# Designing a minibinder for a bacterial cupin protein

The target is a bacterial cupin domain-containing protein.

Target sequence: MEKHNLKHLGDGIVESWKSFNISQVNSNNVRFRVMENVTASWHSHSTSDELFYVISGTVHIDTEDGTHTLSANELLIVPAKTKHRARVEGKATLLVIDKIE

Starting binder sequence: SPPVTRADLEALERQIEAALRQVRDPEERQVILEVARGVFEALMEAVYEELGDSSSGIDFYFDNRTGRPRLSVEGSPREQRRRLRDVLRVLRAQ

Predicted structure:
């Protein structure tokens, strides 16, 4: 088992989008992601929920019903079949937890 | 109509970029960019729909400053090649 320092995990990442799996918990991926001035395309997952946890910065989760804005230490669980996109205007770091396939 | 190929997408991207370079009116340029984004999103939505759960580790996104589409593929080199082949397979079938 390995401890991860989320505050520093993104140190040295200069890409505007970087995403990698830091671990797996049961049947779920635990991903670390850096986003800077990018907007993910709209999508949904037919059978699984997706969790977004913001470590630093601000992430906007747009859905068909409105926008959920997440600051540091806030999280949102997007249920299966919910069309959404993540949007970041500055720099943000986040965890994304989704089902292993 | 025939399916969209990878070469068709690359040609479309080049055509849109060339048109954007020729447009000097910021308002006209923004309209062209929004149309191009809409076409790209429709194609990527088809990729997500076809791949379903196999789209894990595949992310399509846009650079907010330029509007350019991008693709991120996670994993080892072997996993990345597999995911790219899956994306190309679906795009070619469109």
């Amino acid at each position: 088992m390995e401890k991860h320092n989320l505050k520093h995990l993104g140190d040295g990442i200069v890409e505007s989008w970087k995403s990698f799996n830091i671990s797996q918990v049961n049947s779920n991926n635990v991903r670390f992601r850096v986003m800077e001035n990018v907007t993910a395309s709209w999508h949904s997952h037919s059978t699984s929920d997706e969790l977004f946890y913001v470590i630093s910065g601000t992430v906007h989760i747009d859905t068909e019903d409105g926008t959920h804005t997440l600051s540091a230490n806030e999280l949102l669980i997007v249920p299966a079949k919910t069309k959404h996109r993540a949007r970041v205007e500055g720099k943000a770091t986040l965890l994304v937890i989704d089902k292993i396939e | 109509s025939p399916p969209v190929t990878r070469a068709d997408l690359e040609a479309l991207e080049r055509q849109i970029e060339a048109a954007l370079r020729q447009v000097r009116d910021p308002e006209e340029r923004q309209v062209i960019l929004e149309v191009a984004r809409g076409v790209f999103e429709a194609l990527m939505e088809a990729v997500y729909e076809e791949l379903g759960d196999s789209s894990s580790g595949i992310d399509f996104y846009f650079d907010n400053r330029t509007g350019r589409p991008r693709l991120s593929v996670e994993g080892s080199p072997r996993e990345q090649r597999r995911r790219l082949r899956d994306v190309l397979r679906v795009l070619r079938a469109q």

Every structure here is a computer model of target and binder, and every binding outcome is a prediction drawn from those models.

## The second helix and the loops

Q: What happens with E to Q at position 41, where the binder's second helix only grazes target S41, W42 and R85?

A: Predicted binding is about the same. The glutamine rests against target S41 and W42 and hydrogen bonds to the W42 backbone, but these contacts bring no evident benefit. The starting design remains the current lead.

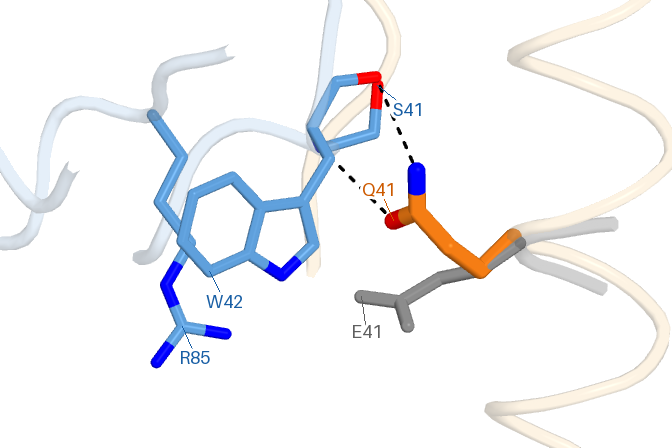
E to Q at position 41 near target S41, W42 and R85, with the old side chain gray, the new one orange and target residues blue. In every panel, a dashed line is a polar contact in that particular model; some don't hold up in repeat predictions, and the text doesn't count them.

Q: Binder D53, in a loop, lies against target E101, putting like charges close together. What does D to G at position 53 do?

A: Predicted affinity hardly moves. Glycine makes no lasting contact with the target, and the salt bridge from binder E45 to target K83 disappears. Any relief from charge repulsion may be offset by the lost contacts.

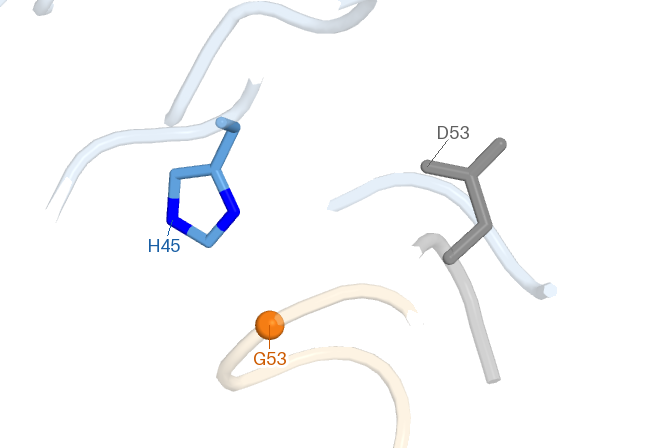
D to G at position 53 near target H45, with the old binder superimposed on the new pose.

Q: In another loop, binder N64 pairs backbones with target N37, packs against N37 and V38, and hydrogen bonds to T39 and the backbones of T39 and V88. How does N to P at position 64 fare?

A: This design is expected to be a much weaker binder, and the model finds no reliable placement for it. Proline has neither a backbone NH nor a side-chain amide, so it probably cannot sustain that hydrogen-bond network.

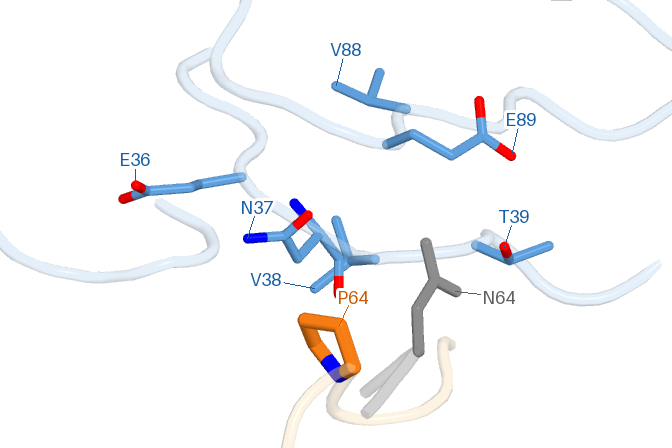
N to P at position 64, superimposed on the earlier design's pose beside target N37, V38, T39 and V88.

Q: And N to Y at position 64, replacing the same link to target N37, V38, T39 and V88?

A: Predicted affinity decreases sharply. Tyrosine keeps the N37 contacts but loses the rest, and binder F62 comes away from target S41. New links from binder E41 to target R85 and binder D63 to target S16 do not compensate. Both replacements suggest that asparagine's compact amide is what suits this site.

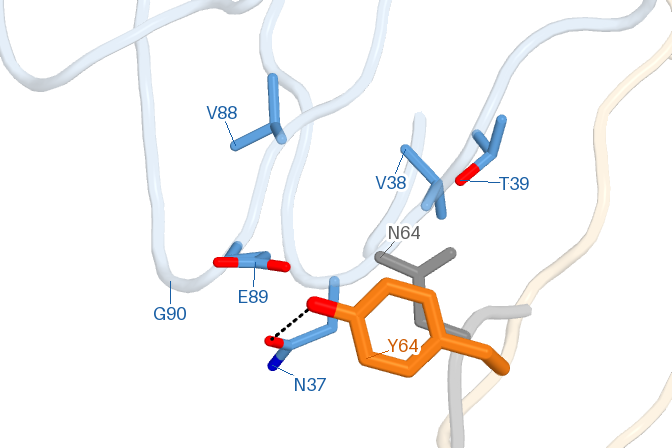
N to Y at position 64 beside target N37, V38, T39 and V88.

## The second strand and the loop before it

Q: Binder Y61, on the second strand, packs against target W17 and V38. What comes of Y to F at position 61?

A: The modelled interaction is essentially unchanged. Phenylalanine touches the same residues, so the hydroxyl seems dispensable in this design.

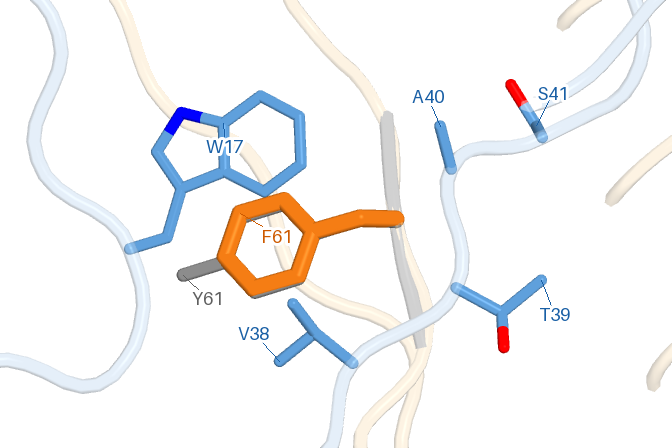
Y to F at position 61 beside target W17 and V38.

Q: What about D to T at position 53, where the aspartate meets target E101?

A: Predicted binding holds level. Threonine just brushes target S48 and E101, and removing the negative charge again brings no clear gain.

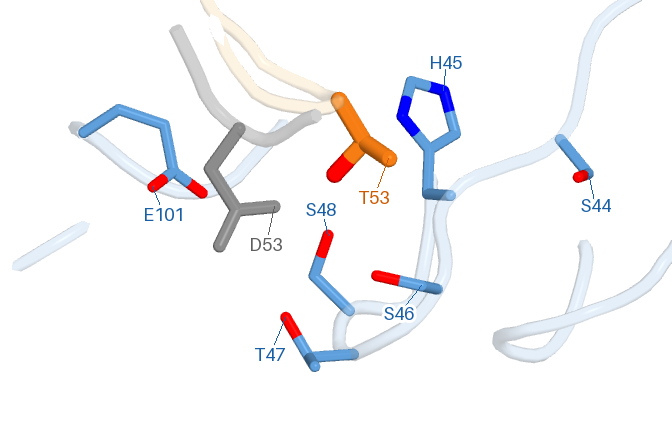
D to T at position 53 near target S48 and E101.

Q: Binder F60 holds target S41 through backbone hydrogen bonds. What is the effect of F to H at position 60?

A: Predicted binding is weaker. Histidine keeps those bonds and also packs against S41. However, binder E45 loses target K83, binder Y48 loses target H43, and binder D59 loses target R33. The smaller, more polar ring may change how the binder's strand and helix sit together.

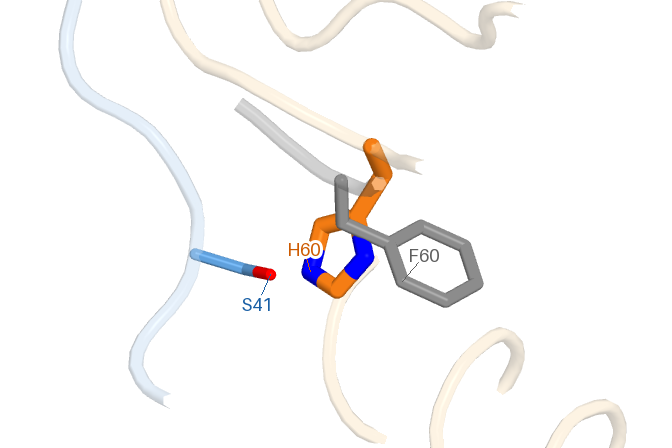
F to H at position 60 beside target S41.

Q: How does D to L at position 53 fare, in place of the acid next to target E101?

A: Predicted affinity decreases. Leucine finds no stable contact on the target. Glycine lacks one too and is tolerated, so the likelier cost is a large hydrophobic group left unpaired in polar surroundings.

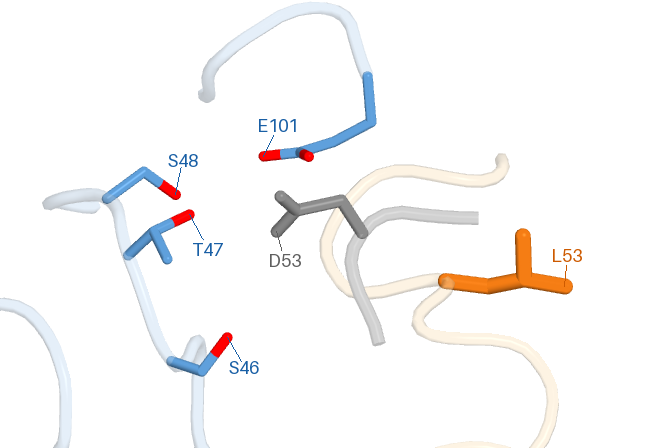
D to L at position 53 near target T47, S48 and E101.

Q: And D to N at position 53, which keeps the shape of the side chain facing target E101 but removes its charge?

A: There is no appreciable change in predicted affinity. Asparagine still lies against E101, which suggests that the original repulsion costs little.

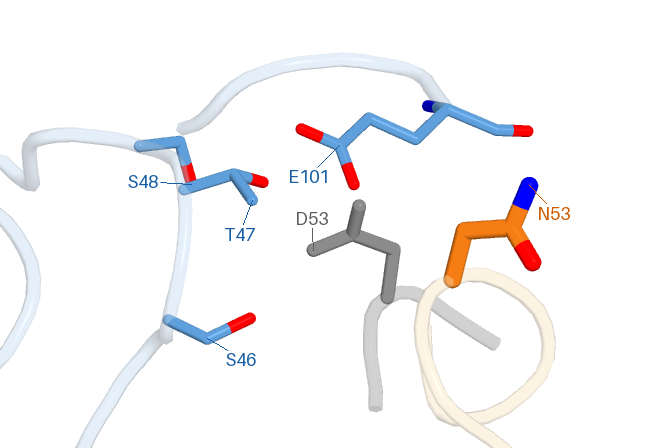
D to N at position 53 near target S48 and E101.

Q: What does Y to L at position 61 do, where the ring covers target W17 and V38?

A: This design is expected to bind about as well as the current lead. Leucine packs against target W17 and A40, and binder R70 gains a hydrogen bond to target S16. Binder D59 loses its salt bridge to target R33, and binder S72 its packing on target W17. The gains and losses may cancel.

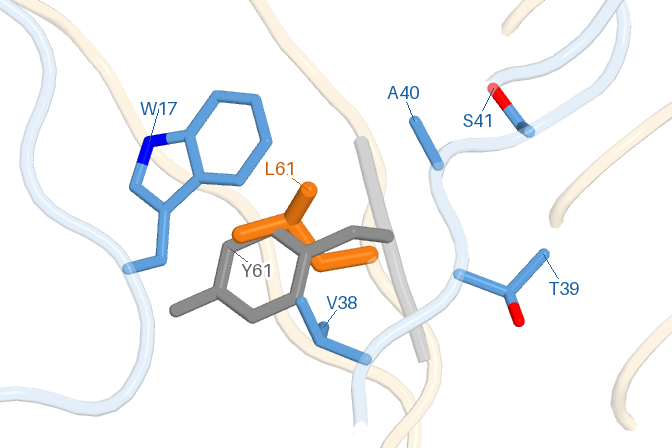
Y to L at position 61 beside target W17, V38 and A40.

Q: Binder S56, in the loop before the strand, hydrogen bonds to target R31. What follows from S to R at position 56?

A: Predicted binding is stronger, and this design becomes the current lead. Arginine forms salt bridges with target E50 and D98, hydrogen bonds to H45 and S48, and packs against H45 and D98. Its length and positive charge probably let it use an acidic patch that serine cannot reach.

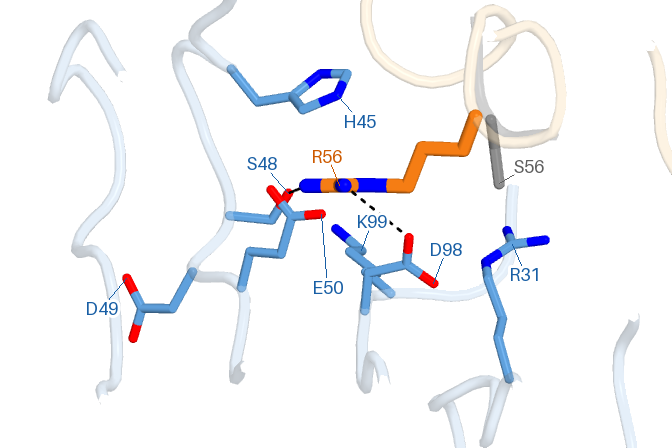
S to R at position 56 among target R31, H45, S48, E50 and D98.

Q: In the current lead, which now carries R56, binder F62 pairs its backbone with target T39. What happens with F to L at position 62?

A: The modelled interaction gets much weaker. The backbone bond to T39 survives, so the contacts do not explain the drop.

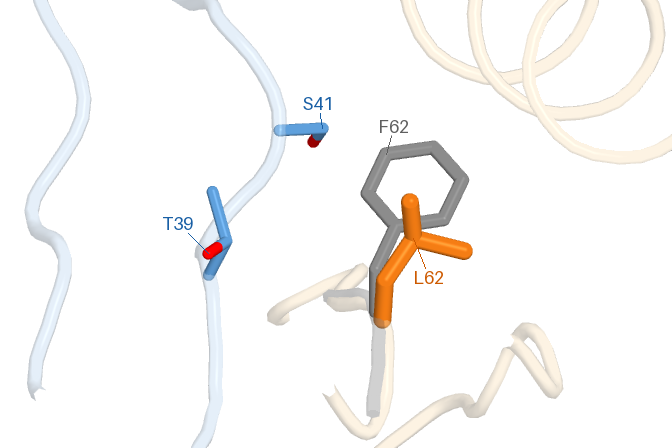
F to L at position 62 beside target T39 and S41.

Q: Binder D59 lies against target W17 and forms a salt bridge with target R33. How does D to F at position 59 fare?

A: This design is expected to be a weaker binder. The ring packs against W17 and R33 but cannot make the salt bridge, and binder R56 stops packing on target H45. An acid appears to suit R33 better than a hydrophobic surface does.

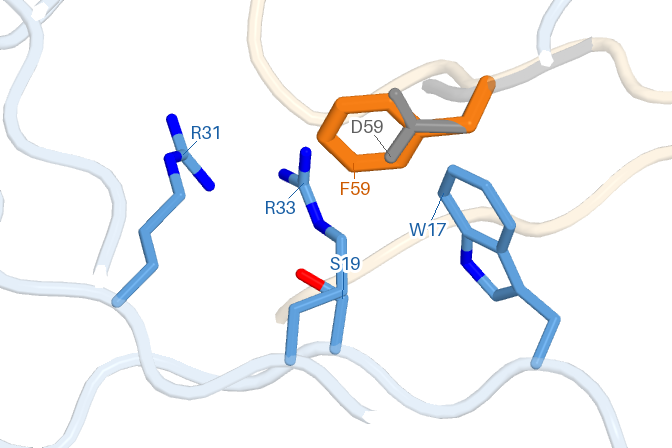
D to F at position 59 beside target W17 and R33.

Q: With R56 present, what does Y to F at position 61 do, where the tyrosine still touches target W17 and V38?

A: This time predicted affinity decreases. Phenylalanine keeps both contacts, leaving no visible cause. A replacement that is neutral in one design need not be neutral in a close relative.

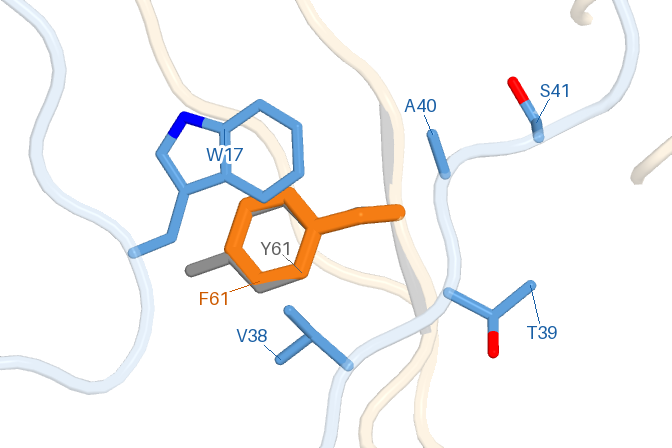
Y to F at position 61 in the R56 design, beside target W17 and V38.

Q: And Y to R at position 61, against the same target residues, W17 and V38?

A: Predicted binding is far weaker. Arginine still touches both, but it probably pays a price for bringing a charge onto a hydrophobic patch.

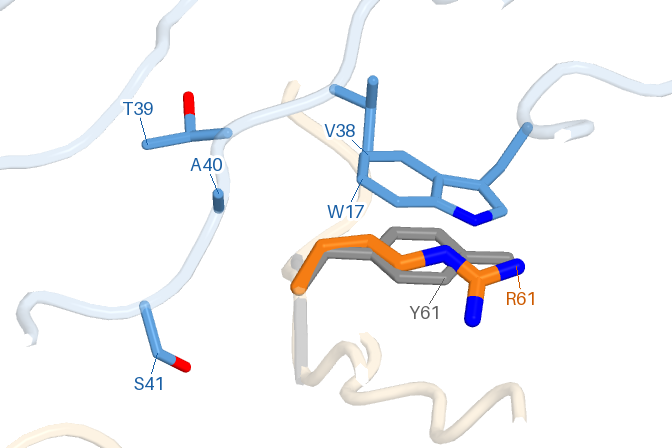
Y to R at position 61 beside target W17 and V38.

Q: What comes of V in place of the ring whose backbone pairs with target T39, that is, F to V at position 62?

A: The modelled interaction gets weaker, though less severely than with leucine. The T39 bond persists, and again the contacts offer no explanation.

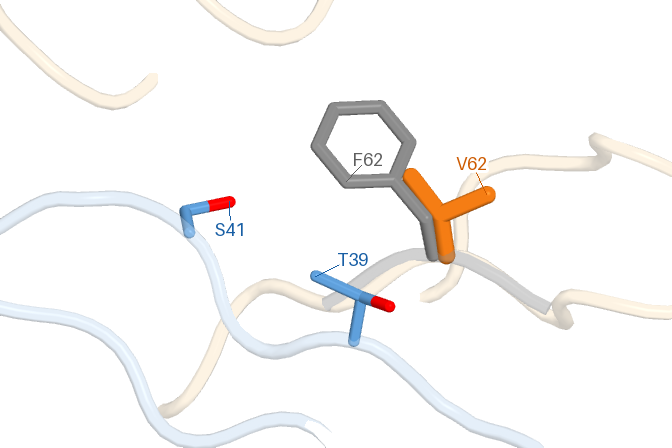
F to V at position 62 beside target T39 and S41.

## Contacts from the strands and the loop at 56

Q: Binder Q30, on the first strand, packs against target K18 and hydrogen bonds to the backbone of target S19. What is the effect of Q to E at position 30?

A: Predicted affinity decreases. Glutamate makes no lasting contact with the target, even with the lysine. Losing the amide's ability to donate a hydrogen bond is a plausible cause.

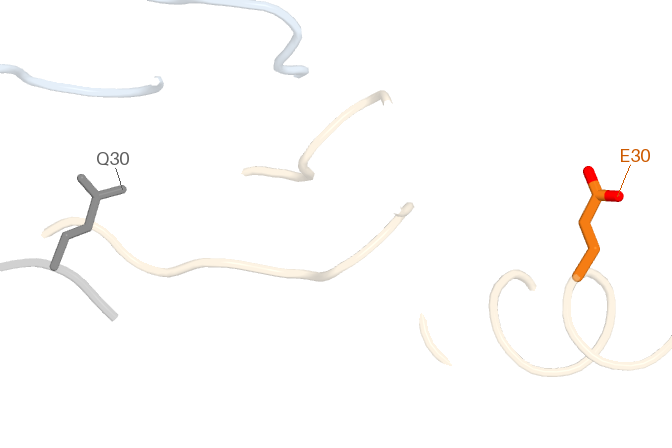
Q to E at position 30, with the old binder superimposed on the new pose and no target residue near enough to draw.

Q: How about F to S at position 62, where the binder's backbone meets that of target T39?

A: Predicted affinity increases, and this design takes over as the current lead. Serine keeps the T39 bond, and the gains appear elsewhere: binder R29 and E74 pack against target F20, and binder Q30 hydrogen bonds to the backbone of target W17. A small polar side chain may let the binder settle in a way that the hydrophobic phenylalanine, leucine and valine do not.

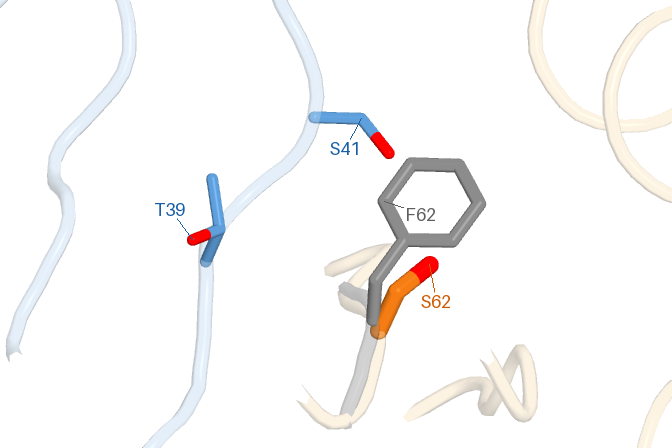
F to S at position 62 beside target T39 and S41.

Q: In the current lead, binder R56 packs against target D98 and K99 and hydrogen bonds to S48 and the K99 backbone. What does R to Y at position 56 do?

A: This design is expected to be a much weaker binder. Tyrosine only skims target R31 and the binder shifts, with its R29 leaving target F20 and its Q30 leaving target W17 and K18. A rigid, neutral ring apparently cannot match arginine's flexible reach and hydrogen bonding.

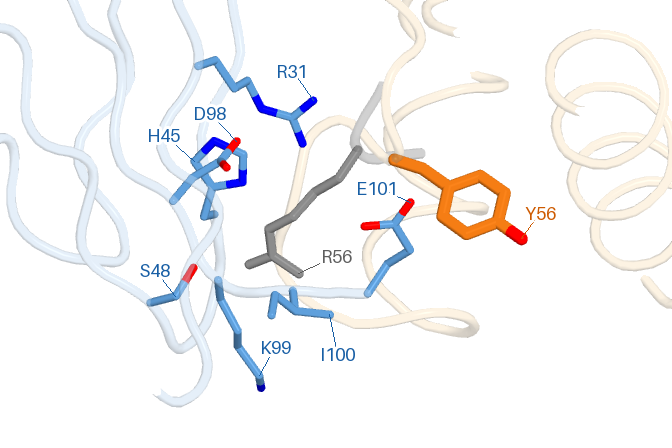
R to Y at position 56 near target R31, S48, D98 and K99.

## The whole interface

The best design carries S to R at position 56 and F to S at position 62. Its predicted binding is much stronger than that of the starting design, and its interface is modelled with confidence.

Final binder sequence: SPPVTRADLEALERQIEAALRQVRDPEERQVILEVARGVFEALMEAVYEELGDSSRGIDFYSDNRTGRPRLSVEGSPREQRRRLRDVLRVLRAQ

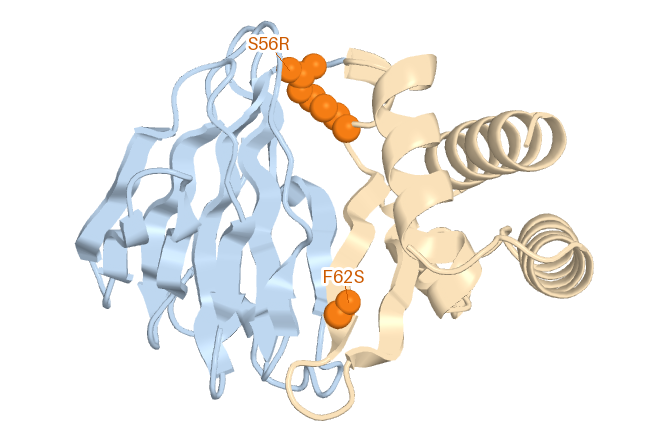
The final complex, with the target pale blue, the binder pale orange and the side chains that differ from the start as orange spheres.

The predictions favor a binder that pairs its backbone at positions 60, 62 and 64 with target S41, T39 and N37. Along that stretch, they prefer phenylalanine to histidine at 60 and small, polar serine to hydrophobic residues at 62. Asparagine at 64 supplies a hydrogen-bond network that neither proline nor tyrosine preserves.

Around target W17, the models favor an acid at binder position 59 to meet target R33, and tyrosine at 61 to cover target W17 and V38. Phenylalanine and leucine are tolerated at 61 in the starting design, but once R56 is present, phenylalanine is predicted to weaken binding and arginine much more so. Binder S72 and E74 also contact this face, at target W17, S19 and R31, though neither is varied here.

At binder position 56, the predictions favor long, positively charged arginine reaching toward target S48 and D98, and strongly disfavor tyrosine. At 30, they prefer glutamine's amide to an acid. Position 41 accepts either glutamate or glutamine, and 53 accepts glycine or a small polar residue, with leucine the one to avoid.